The target was the probable L-asparaginase (ansA) of Deinococcus radiodurans.

Target sequence: MPASLPRLALIHTGGTIASRPSPDGRGLTPQTPPALPGLEGVQVSEHQPFNLPSPHVTPAHMQQLAHLIEQLAGGHDAVVVTHGTDTLEETAFFLHLCLPAGLPVVLTGSMRHAEEVSWDGPGNLLDAAQVALCPQTAGRGPLVVFGGDIFDARTVTKVHTSAVDAFGGYPGPIGRIDRTAAGPQVHYFARPEPRPTFRPVTLERRVEILYAYAGWQGEGYAGALERADGLVIAALGTGNLPPELLPLIAATDKPVVLATRTHAGPILPVYGYAGGGATLVEAGAIPASFLNAHKARLLLLVLLNLGASREDIRRVFTQGVF

Starting minibinder sequence: SKVTIELRVDSPDEARRILWEILYLAMRYGAEVEFYIRNGKVTFTIEVNDPEEAERIAEEIKKLAEELGLKVEVEVREKE

A model of the two together, with the target as the first chain:
């Protein structure tokens, strides 16, 4: 009687892990999802809500995926999601915000396709399944598993365009999975933390991202602000902008969140010159803490769709309540 | 006040075999689950607010462990 076997939901969404070179030489095209390598003693159900390259995935697709996972929770003990790598970290963070932490959810993908020597799909998929099934994973919320590293959805990001070990982030992985003769070993370096679950009904609000650069005078700001319900600016260094942005930020009641274009590190609003981060925060800008621009955009999007006030948005970002 | 069920299992491999049932029980009863590894053994801690629920959970765990052929220790403690 196999009624007590673990139940794993495997959800395919697309990406290189589900792609092959086309016969006509035009590049990679979507194909049949990869088979899960043998995982004894586990009942696997397979689902495919969509089959998209990750640049085509939208927050609406992320919400669709969250709803599917909630539907599956009653009948499953863990979930693995395969996903293209370009937006995988955004889907992971959206699920982190919008799903309760109890059910293990692990996202993965591959940098290589099935016809490449040493392709990474089967290893990542098996690692993801085994991490998802590990008792220590319970209560941690959605995770990303890639190359044996286990990443928190809040901090993971793709840091290389083509390397097999393409995922990293600040401060780095929260655990590892290694294979031994006695089976997989999962080690975590951090304890799970309680966090809120956000449940927007719709995602109709708009959040745009602007990117700061040397000599930027605010080109595009007015138009973006008019179209959007909130903005994220990928600012310089610890959260600094050219001086032209200071009066523009002071003049709006719409939330303007400062993330950094720097690869790592939190917003630290310590500079007092015109456009320095301290002056921007004094004028009403919201520091994104350690979130990069596209994750800050997702958090802002979710909060706006919940009807959060500017003050509530500031509290969530600055107190790290996510 | 809180009632804690502790389940101790001899190894991580054995803990994995009962993991599903522990998490399922936690969901069904709305209970919080924590676990840790010490000296190669795994301890699950399940917290509920109702002593009758704690007794039911403990009995279900003992039954599940028996069905899976696992040697486990189960202890129920009241706190505060």
């Amino acid at each position: 009687m196999p009624a007590s076997l673990p139940r794993l939901a495997l959800i395919h969404t697309g990406g290189t892990i589900a792609s092959r070179p086309s016969p006509d030489g035009r590049g990679l095209t979507p194909q049949t999802p990869p088979a899960l390598p043998g995982l004894e003693g586990v009942q696997v159900s397979e689902h495919q809500p969509f089959n998209l390259p990750s640049p085509h995935v939208t927050p609406a697709h992320m919400q669709q995926l969250a709803h599917l996972i909630e539907q599956l929770a009653g009948g499953h003990d863990a979930v693995v999601v395969t996903h293209g790598t370009d937006t995988l970290e955004e889907t992971a963070f959206f699920l982190h915000l919008c799903l309760p932490a109890g059910l293990p959810v692990v996202l993965t993908g591959s940098m290589r396709h099935a016809e490449e020597v040493s392709w990474d799909g089967p290893g990542n998929l098996l690692d993801a399944a085994q991490v998802a099934l590990c008792p220590q994973t319970a209560g941690r919320g959605p995770l990303v598993v890639f190359g044996g590293d286990i990443f928190d959805a809040r901090t993971v990001t793709k840091v290389h365009t083509s390397a097999v070990d393409a995922f990293g982030g600040y401060p780095g992985p929260i655990g590892r999975i290694d294979r031994t003769a006695a089976g997989p070993q999962v080690h975590y370096f951090a304890r799970p933390e309680p966090r809120p679950t956000f449940r927007p009904v719709t995602l109709e609000r708009r959040v745009e991202i602007l990117y700061a650069y040397a000599g930027w005078q605010g080109e595009g700001y007015a138009g973006a602000l008019e179209r959007a319900d909130g903005l994220v600016i990928a600012a310089l260094g610890t959260g600094n902008l050219p001086p032209e942005l200071l009066p523009l930020i002071a003049a709006t009641d719409k939330p303007v969140v400062l993330a950094t274009r720097t690869h790592a590190g939190p917003i630290l609003p310590v500079y007092g010159y015109a456009g320095g981060g301290a002056t921007l925060v004094e004028a009403g800008a919201i520091p994104a803490s350690f979130l990069n621009a596209h994750k800050a955009r997702l958090l802002l999007l979710v909060l706006l769709n919940l009807g959060a006030s500017r003050e509530d948005i500031r509290r969530v970002f600055t107190q790290g309540v996510f | 006040s809180k009632v804690t069920i502790e389940l101790r299992v001899d190894s991580p491999d054995e803990a994995r075999r009962i993991l599903w049932e522990i998490l399922y029980l936690a969901m069904r009863y709305g209970a919080e689950v924590e676990f840790y590894i010490r000296n190669g053994k795994v301890t699950f801690t399940i917290e509920v607010n109702d002593p009758e629920e704690a007794e039911r959970i403990a009995e279900e765990i003992k039954k599940l462990a028996e069905e899976l052929g696992l040697k486990v220790e189960v202890e129920v403690r009241e706190k505060e």

All structures and binding outcomes here are predictions, with no measurements behind them.

## Step 1: Helix 1 and strand 3

M27Y/T45R left predicted binding as poor as before and was dropped. Neither the starting binder nor this variant, altered in helix 1 and strand 3, could be placed reliably on the target, so there were no contacts to compare.

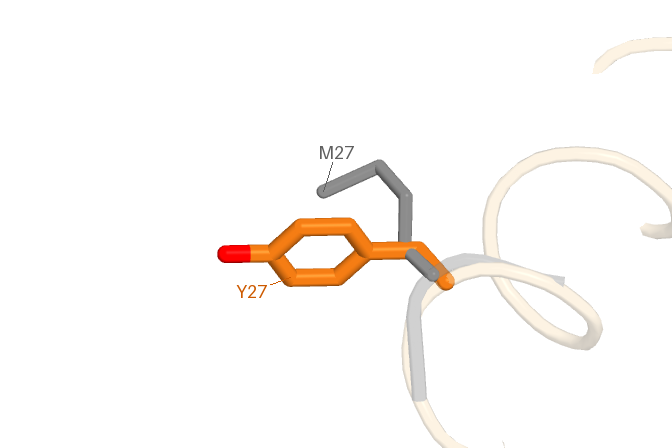
Binder mutation M27Y, with the old binder overlaid on the new pose; close-ups show old side chains in gray, new ones in orange and target residues, when near enough, in blue. Only one of the repeated predictions is pictured each time, with dashes for its possible hydrogen bonds; the description keeps to bonds found in a majority of the models.

## Step 2: Aromatic rings in helix 1

Y24F/M27Y was an equally poor predicted binder, but it became the parent sequence. Helix 1 lost a hydroxyl at position 24 and gained a ring at 27, still without a credible binding mode.

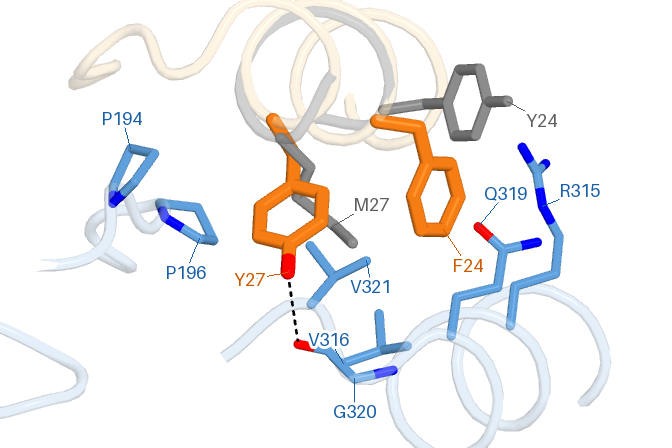
Y24F/M27Y, overlaid on the new pose, near target Pro196, Arg315, Gln319 and Val321.

## Step 3: Two polar replacements

W20N/F35E made no difference to the poor prediction and was discarded. Polar groups replaced aromatic ones in helix 1 and strand 2, but with neither design docking convincingly, the comparison said little about the rings' value.

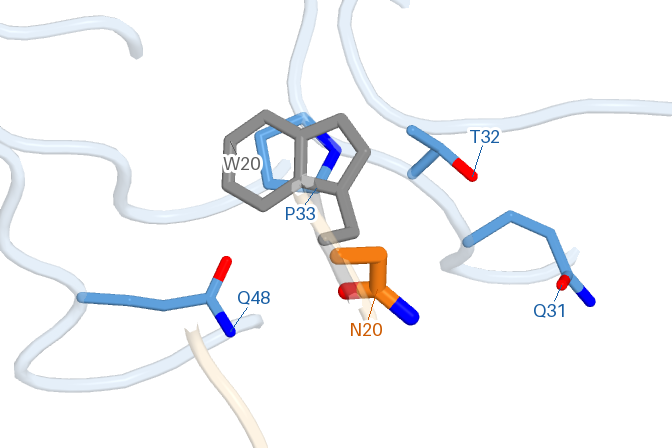
W20N, overlaid on the new pose, near target Gln31, Thr32, Pro33 and Gln48.

## Step 4: Four conservative exchanges

D13E/R17K/L23I/R28K was predicted to bind better and became the parent sequence. A defined complex emerged, in which binder Ile23 rested against target Pro196, while the other three new residues, also in helix 1, made no consistent contact. Isoleucine's branched hydrocarbon plausibly suited the nonpolar proline ring, although no single mutation could be credited.

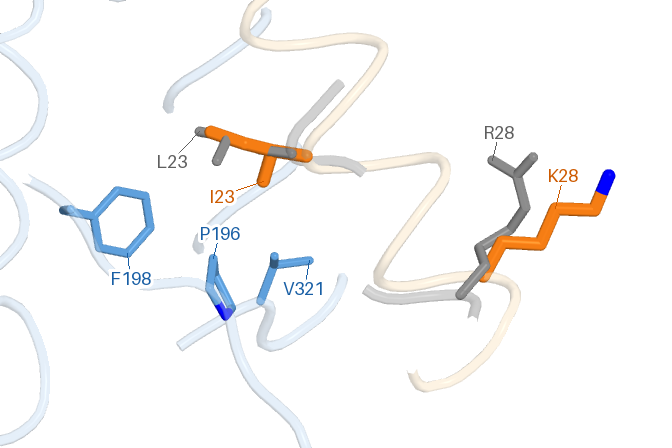
L23I/R28K with target Pro196, Phe198 and Val321.

## Step 5: Positions 28, 32 and 45

The calculation strongly disfavored K28R/E32Y/T45R, and the parent sequence stayed. The variant had no dependable placement. Of the binder residues replaced, only Glu32 in strand 2 had touched the target, at Pro194. A bulky tyrosine may have fitted badly there, but the two arginines could also have contributed.

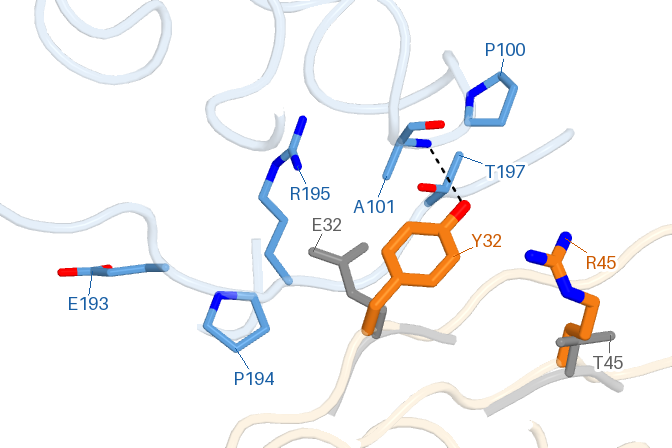
E32Y/T45R with target Glu193, Pro194, Arg195 and Thr197.

## Step 6: One face of helix 1

I23L/F24Y/Y27W was predicted to bind far worse and was rejected. In the parent sequence, Ile23 met target Pro196, and Phe24 lay against target Arg315, Val316 and Val321. Binder Tyr27 touched Val321 too, and hydrogen-bonded to the backbone of target Gln319. The variant lost this defined arrangement. Altered branching at 23 or a hydroxyl beside the valines might have been responsible, but neither could be separated from the larger ring at 27.

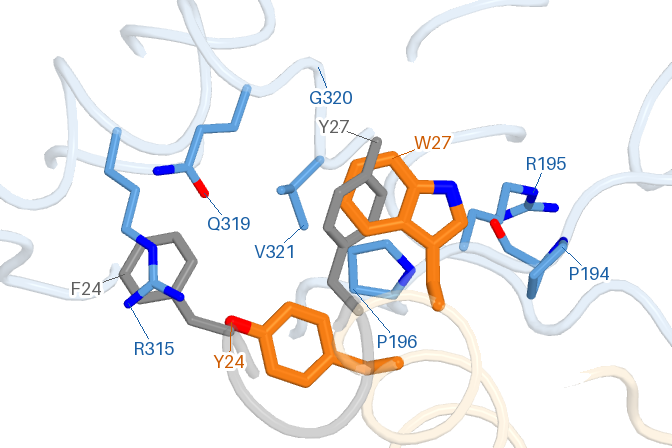
F24Y/Y27W with target Pro196, Arg315, Gln319 and Val321.

## Step 7: Hydrophobic size and shape

L19F/F35I gave a much poorer predicted binder and was not kept. Binder Leu19 had made no regular contact, and Phe35 had only grazed target Thr197, Arg199 and Leu306, yet the variant no longer docked reliably. Such light contacts hardly explained the loss; the packing of helix 1 against the binder's own sheet may have been disturbed.

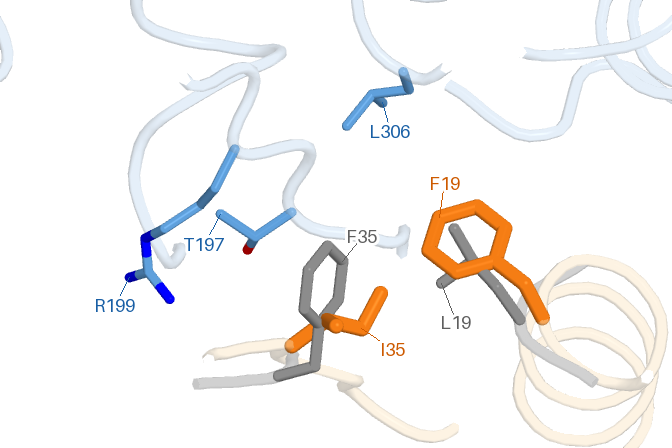
L19F/F35I with target Thr197, Arg199 and Leu306.

## Step 8: Positions 16 and 47

R16Y/E47R was predicted to be harmful and was set aside. Neither original residue had engaged the target consistently. The new Tyr16 in helix 1 merely brushed target Leu306, and Arg47 in strand 3 found no partner, so the contacts left the decline unexplained.

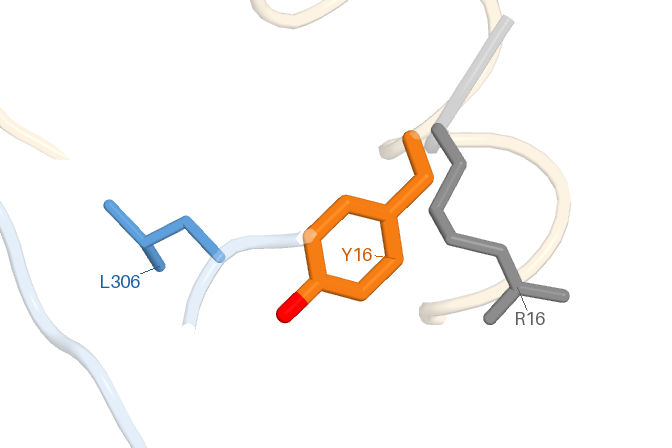
R16Y with target Leu306.

## Step 9: Three larger side chains

The calculation favored L7F/Y27W/V42L, which became the parent sequence. Binder Trp27 gave up the tyrosine's hydrogen bond to target Gln319, but kept Val321 and added target Pro196 and Gly320. Elsewhere, binder Arg16, Glu34 and Phe35 gained contacts with target Gly307, Pro100 and Phe198, respectively, while binder Glu21 lost its salt bridge to target Arg315.

The broad indole may have covered this nonpolar patch better, though Phe7 and Leu42, in strands 1 and 3 and outside the interface, could have helped through the fold. Tryptophan was evidently acceptable at 27 here, which shifted suspicion in step 6 toward I23L and F24Y.

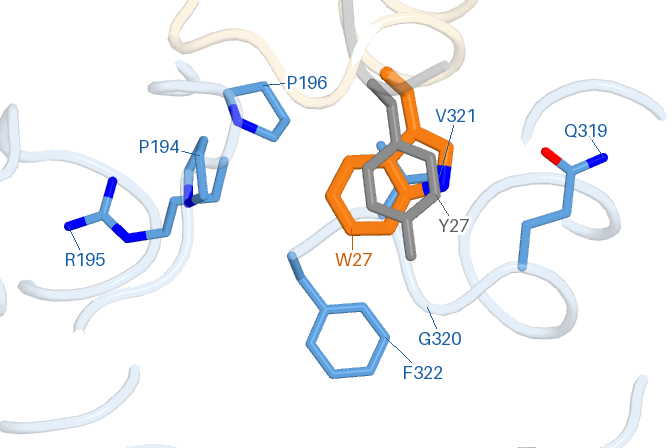
Y27W with target Pro196, Gln319, Gly320 and Val321.

## Step 10: Position 17

K17R was predicted to be harmless, but offered no gain and was not retained. It preserved the charge at a helix 1 position where neither side chain held on to the target. Binder Glu32 gained a hydrogen bond to the backbone of target Arg195, while binder Trp20 and Phe35 lost touch with target Leu306 and Phe198, respectively.

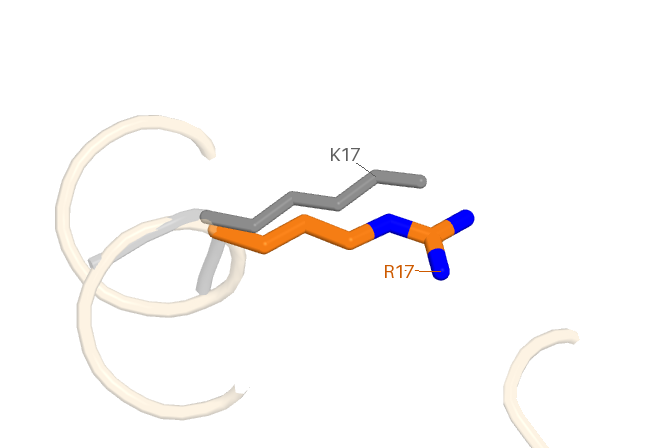
K17R, with no target residue close enough to draw.

## Step 11: Position 6

With E6T, predicted binding stayed about level, and the parent sequence was unchanged. This strand 1 position lay outside the interface in both models. Binder Glu34 lost its contact with target Pro100 and its salt bridge to target Arg199, and binder Phe35 parted from target Leu306, suggesting that these interactions were dispensable.

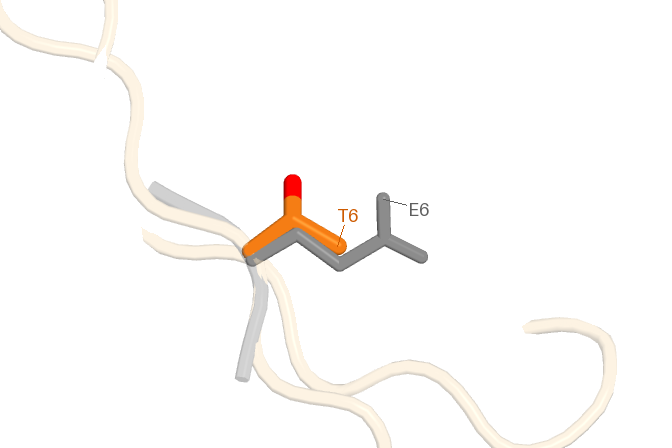
E6T, with no target residue nearby.

## Step 12: Position 20

W20R was predicted to be very harmful and was rejected. Binder Trp20, in helix 1, had nestled among target Phe198, Leu303, Leu306, Ala308 and Asp312; with arginine, no trustworthy complex remained. This single mutation isolated the position's importance. A flexible, charged side chain presumably could not replace the indole in so hydrophobic a site, even with Asp312 available as a partner.

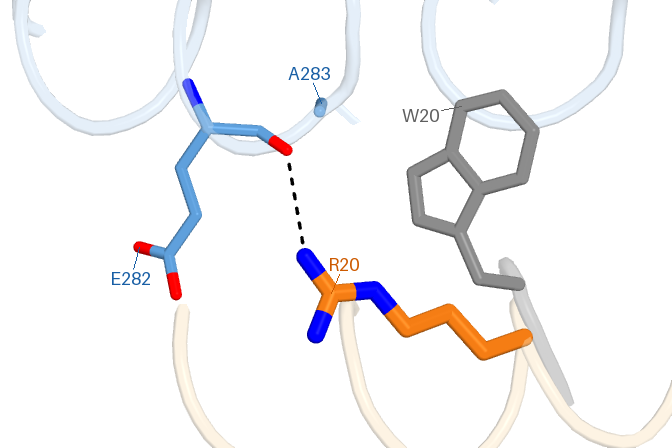
W20R, overlaid on the new pose, near target Glu282 and Ala283.

## Step 13: Two glutamates in the sheet

E6T/E47R was predicted to bind slightly better and was carried forward. Neither position had a lasting target contact before or after, and binder Glu32 and Glu34 lost theirs with target Pro194 and Pro100, so contacts did not account for the small gain. Since E6T alone had been neutral, E47R or the pairing probably mattered. In hindsight, R16Y was the likelier liability in step 8.

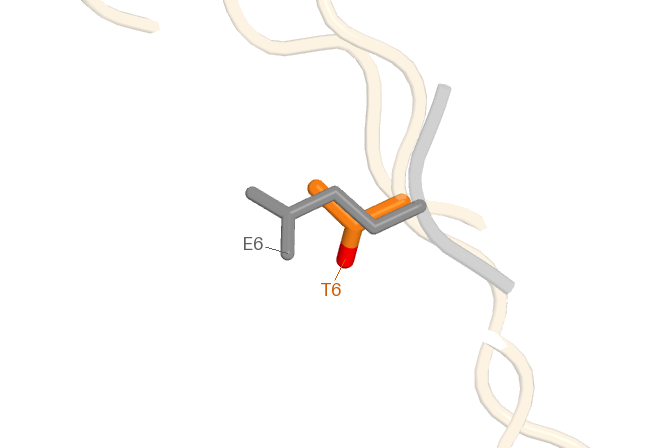
E6T, with no target residue in drawing range.

## Step 14: Strand 3 and a loop

L42V/T45W/N49W was a far poorer predicted binder and was discarded. None of the replaced residues had been in steady contact with the target, yet the binding mode became uncertain. Shrinking position 42 or adding two bulky rings may have unsettled the binder's fold.

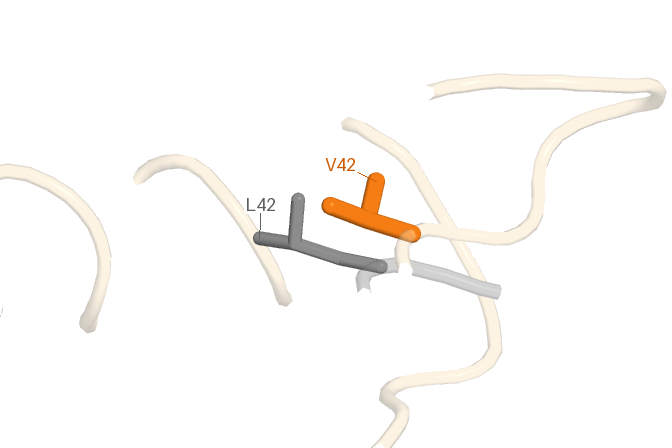
L42V, overlaid on the new pose, with no target residue nearby.

## Step 15: Positions 17, 43 and 45

K17R/T43V/T45W was disfavored by the calculation, leaving the parent sequence in place. The mutated residues stayed out of the interface, but contacts along helix 1 shifted. Binder Arg16 gained a hydrogen bond to the backbone of target Gly307 and a salt bridge to target Asp312. Meanwhile, binder Ile23 lost target Phe198, and binder Trp27 exchanged target Pro196 and Gly320 for Gln319. The new polar bonds apparently did not compensate for the other changes.

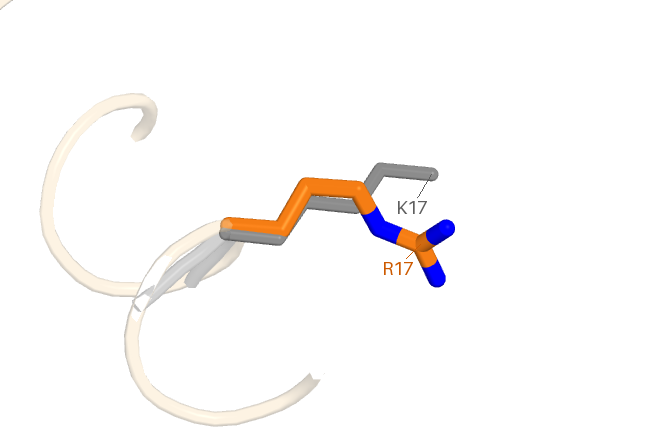
K17R, with no target residue near enough to show.

## Step 16: Positions 8, 28 and 34

R8K/K28R/E34Q was predicted to bind about as well as the parent sequence and was not adopted. Binder position 8 remained out of contact, Arg28 approached the like charge of target Arg315, and Gln34 touched target Pro100 in place of glutamate's salt bridge to Arg199. Binder Glu32 regained target Pro194, while binder Phe24 and Phe35 lost target Val321 and Leu306. Again, the salt bridge seemed inessential.

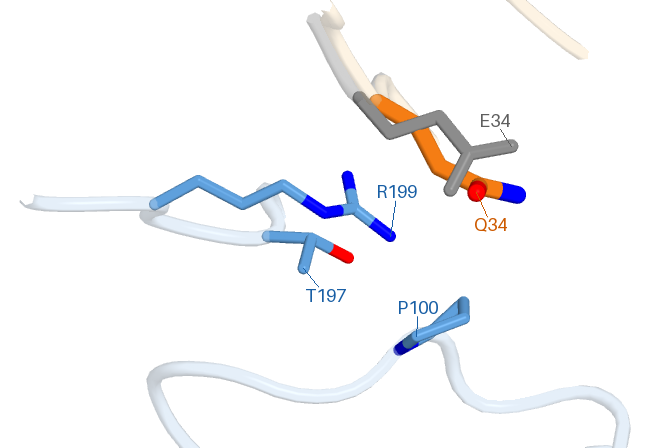
E34Q with target Pro100, Thr197 and Arg199.

## Step 17: Position 45

T45W alone was neutral in the calculation and was not kept. Neither side chain engaged the target. Binder Trp27 traded target Pro196 for Arg195, and binder Glu34 reached target Pro100; binder Ile23 lost target Phe198, and binder Phe35 lost its backbone hydrogen bond to target Arg199. With T45W and K17R each tolerated singly, the decline in step 15 pointed to T43V or the combination, and that in step 14 to L42V, N49W or a joint effect.

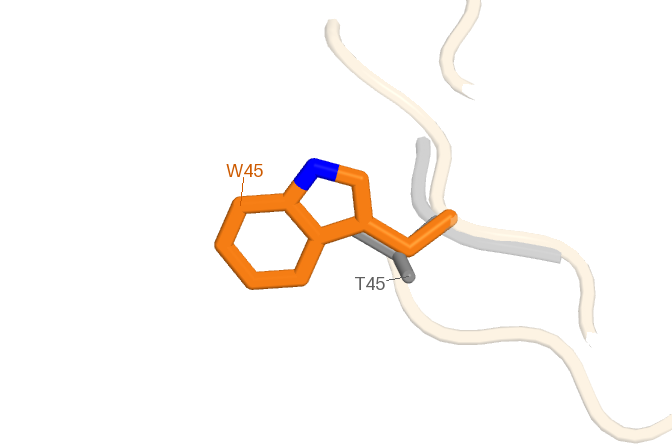
T45W, with no target residue close by.

## The final design and its interface

The best design came from step 13 and was predicted to bind far better than the start, with moderate confidence in its modelled interface. It carried E6T/L7F/D13E/R17K/L23I/Y24F/M27W/R28K/V42L/E47R.

Final sequence: SKVTITFRVDSPEEARKILWEIIFLAWKYGAEVEFYIRNGKLTFTIRVNDPEEAERIAEEIKKLAEELGLKVEVEVREKE

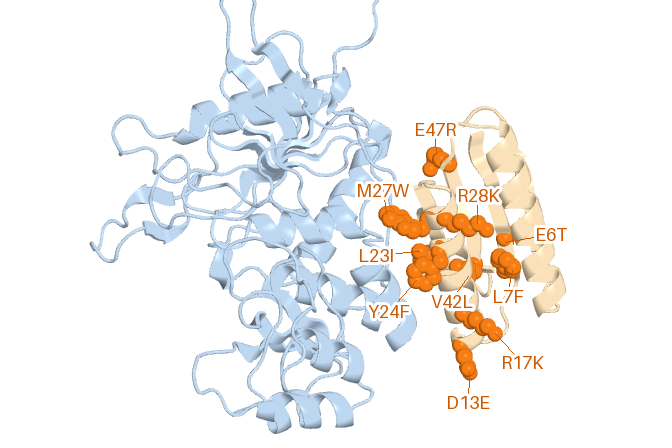
The final complex, with the target pale blue, the binder pale orange and side chains that differ from the start as orange spheres.

The predictions favored a binder with a hydrophobic, largely aromatic helix face. The clearest preference was for a large ring at Trp20, against target Phe198, Leu303, Leu306 and Ala308. Combined mutations also supported branched Ile23 on target Pro196 and Phe198, nonpolar Phe24 beside target Val316 and Val321, and broad Trp27 across target Pro196, Gly320 and Val321. Binder Arg16 and Leu19 extended this face to target Gly307 and Leu306.

Alongside the helix, the favored model laid strand 2 against a target loop. Binder Val33 paired backbones with target Thr197, Phe35 set its ring by target Phe198 and Leu306, and both Tyr36 and the Phe35 backbone hydrogen-bonded to target Arg199. The salt bridge from binder Glu34 appeared optional.

The calculations argued against arginine at binder position 20 and, less directly, against the sets of mutations containing I23L/F24Y, L19F/F35I, E32Y or R16Y. They also advised caution with multiple changes in and around strand 3, which could lower predicted binding even from outside the interface.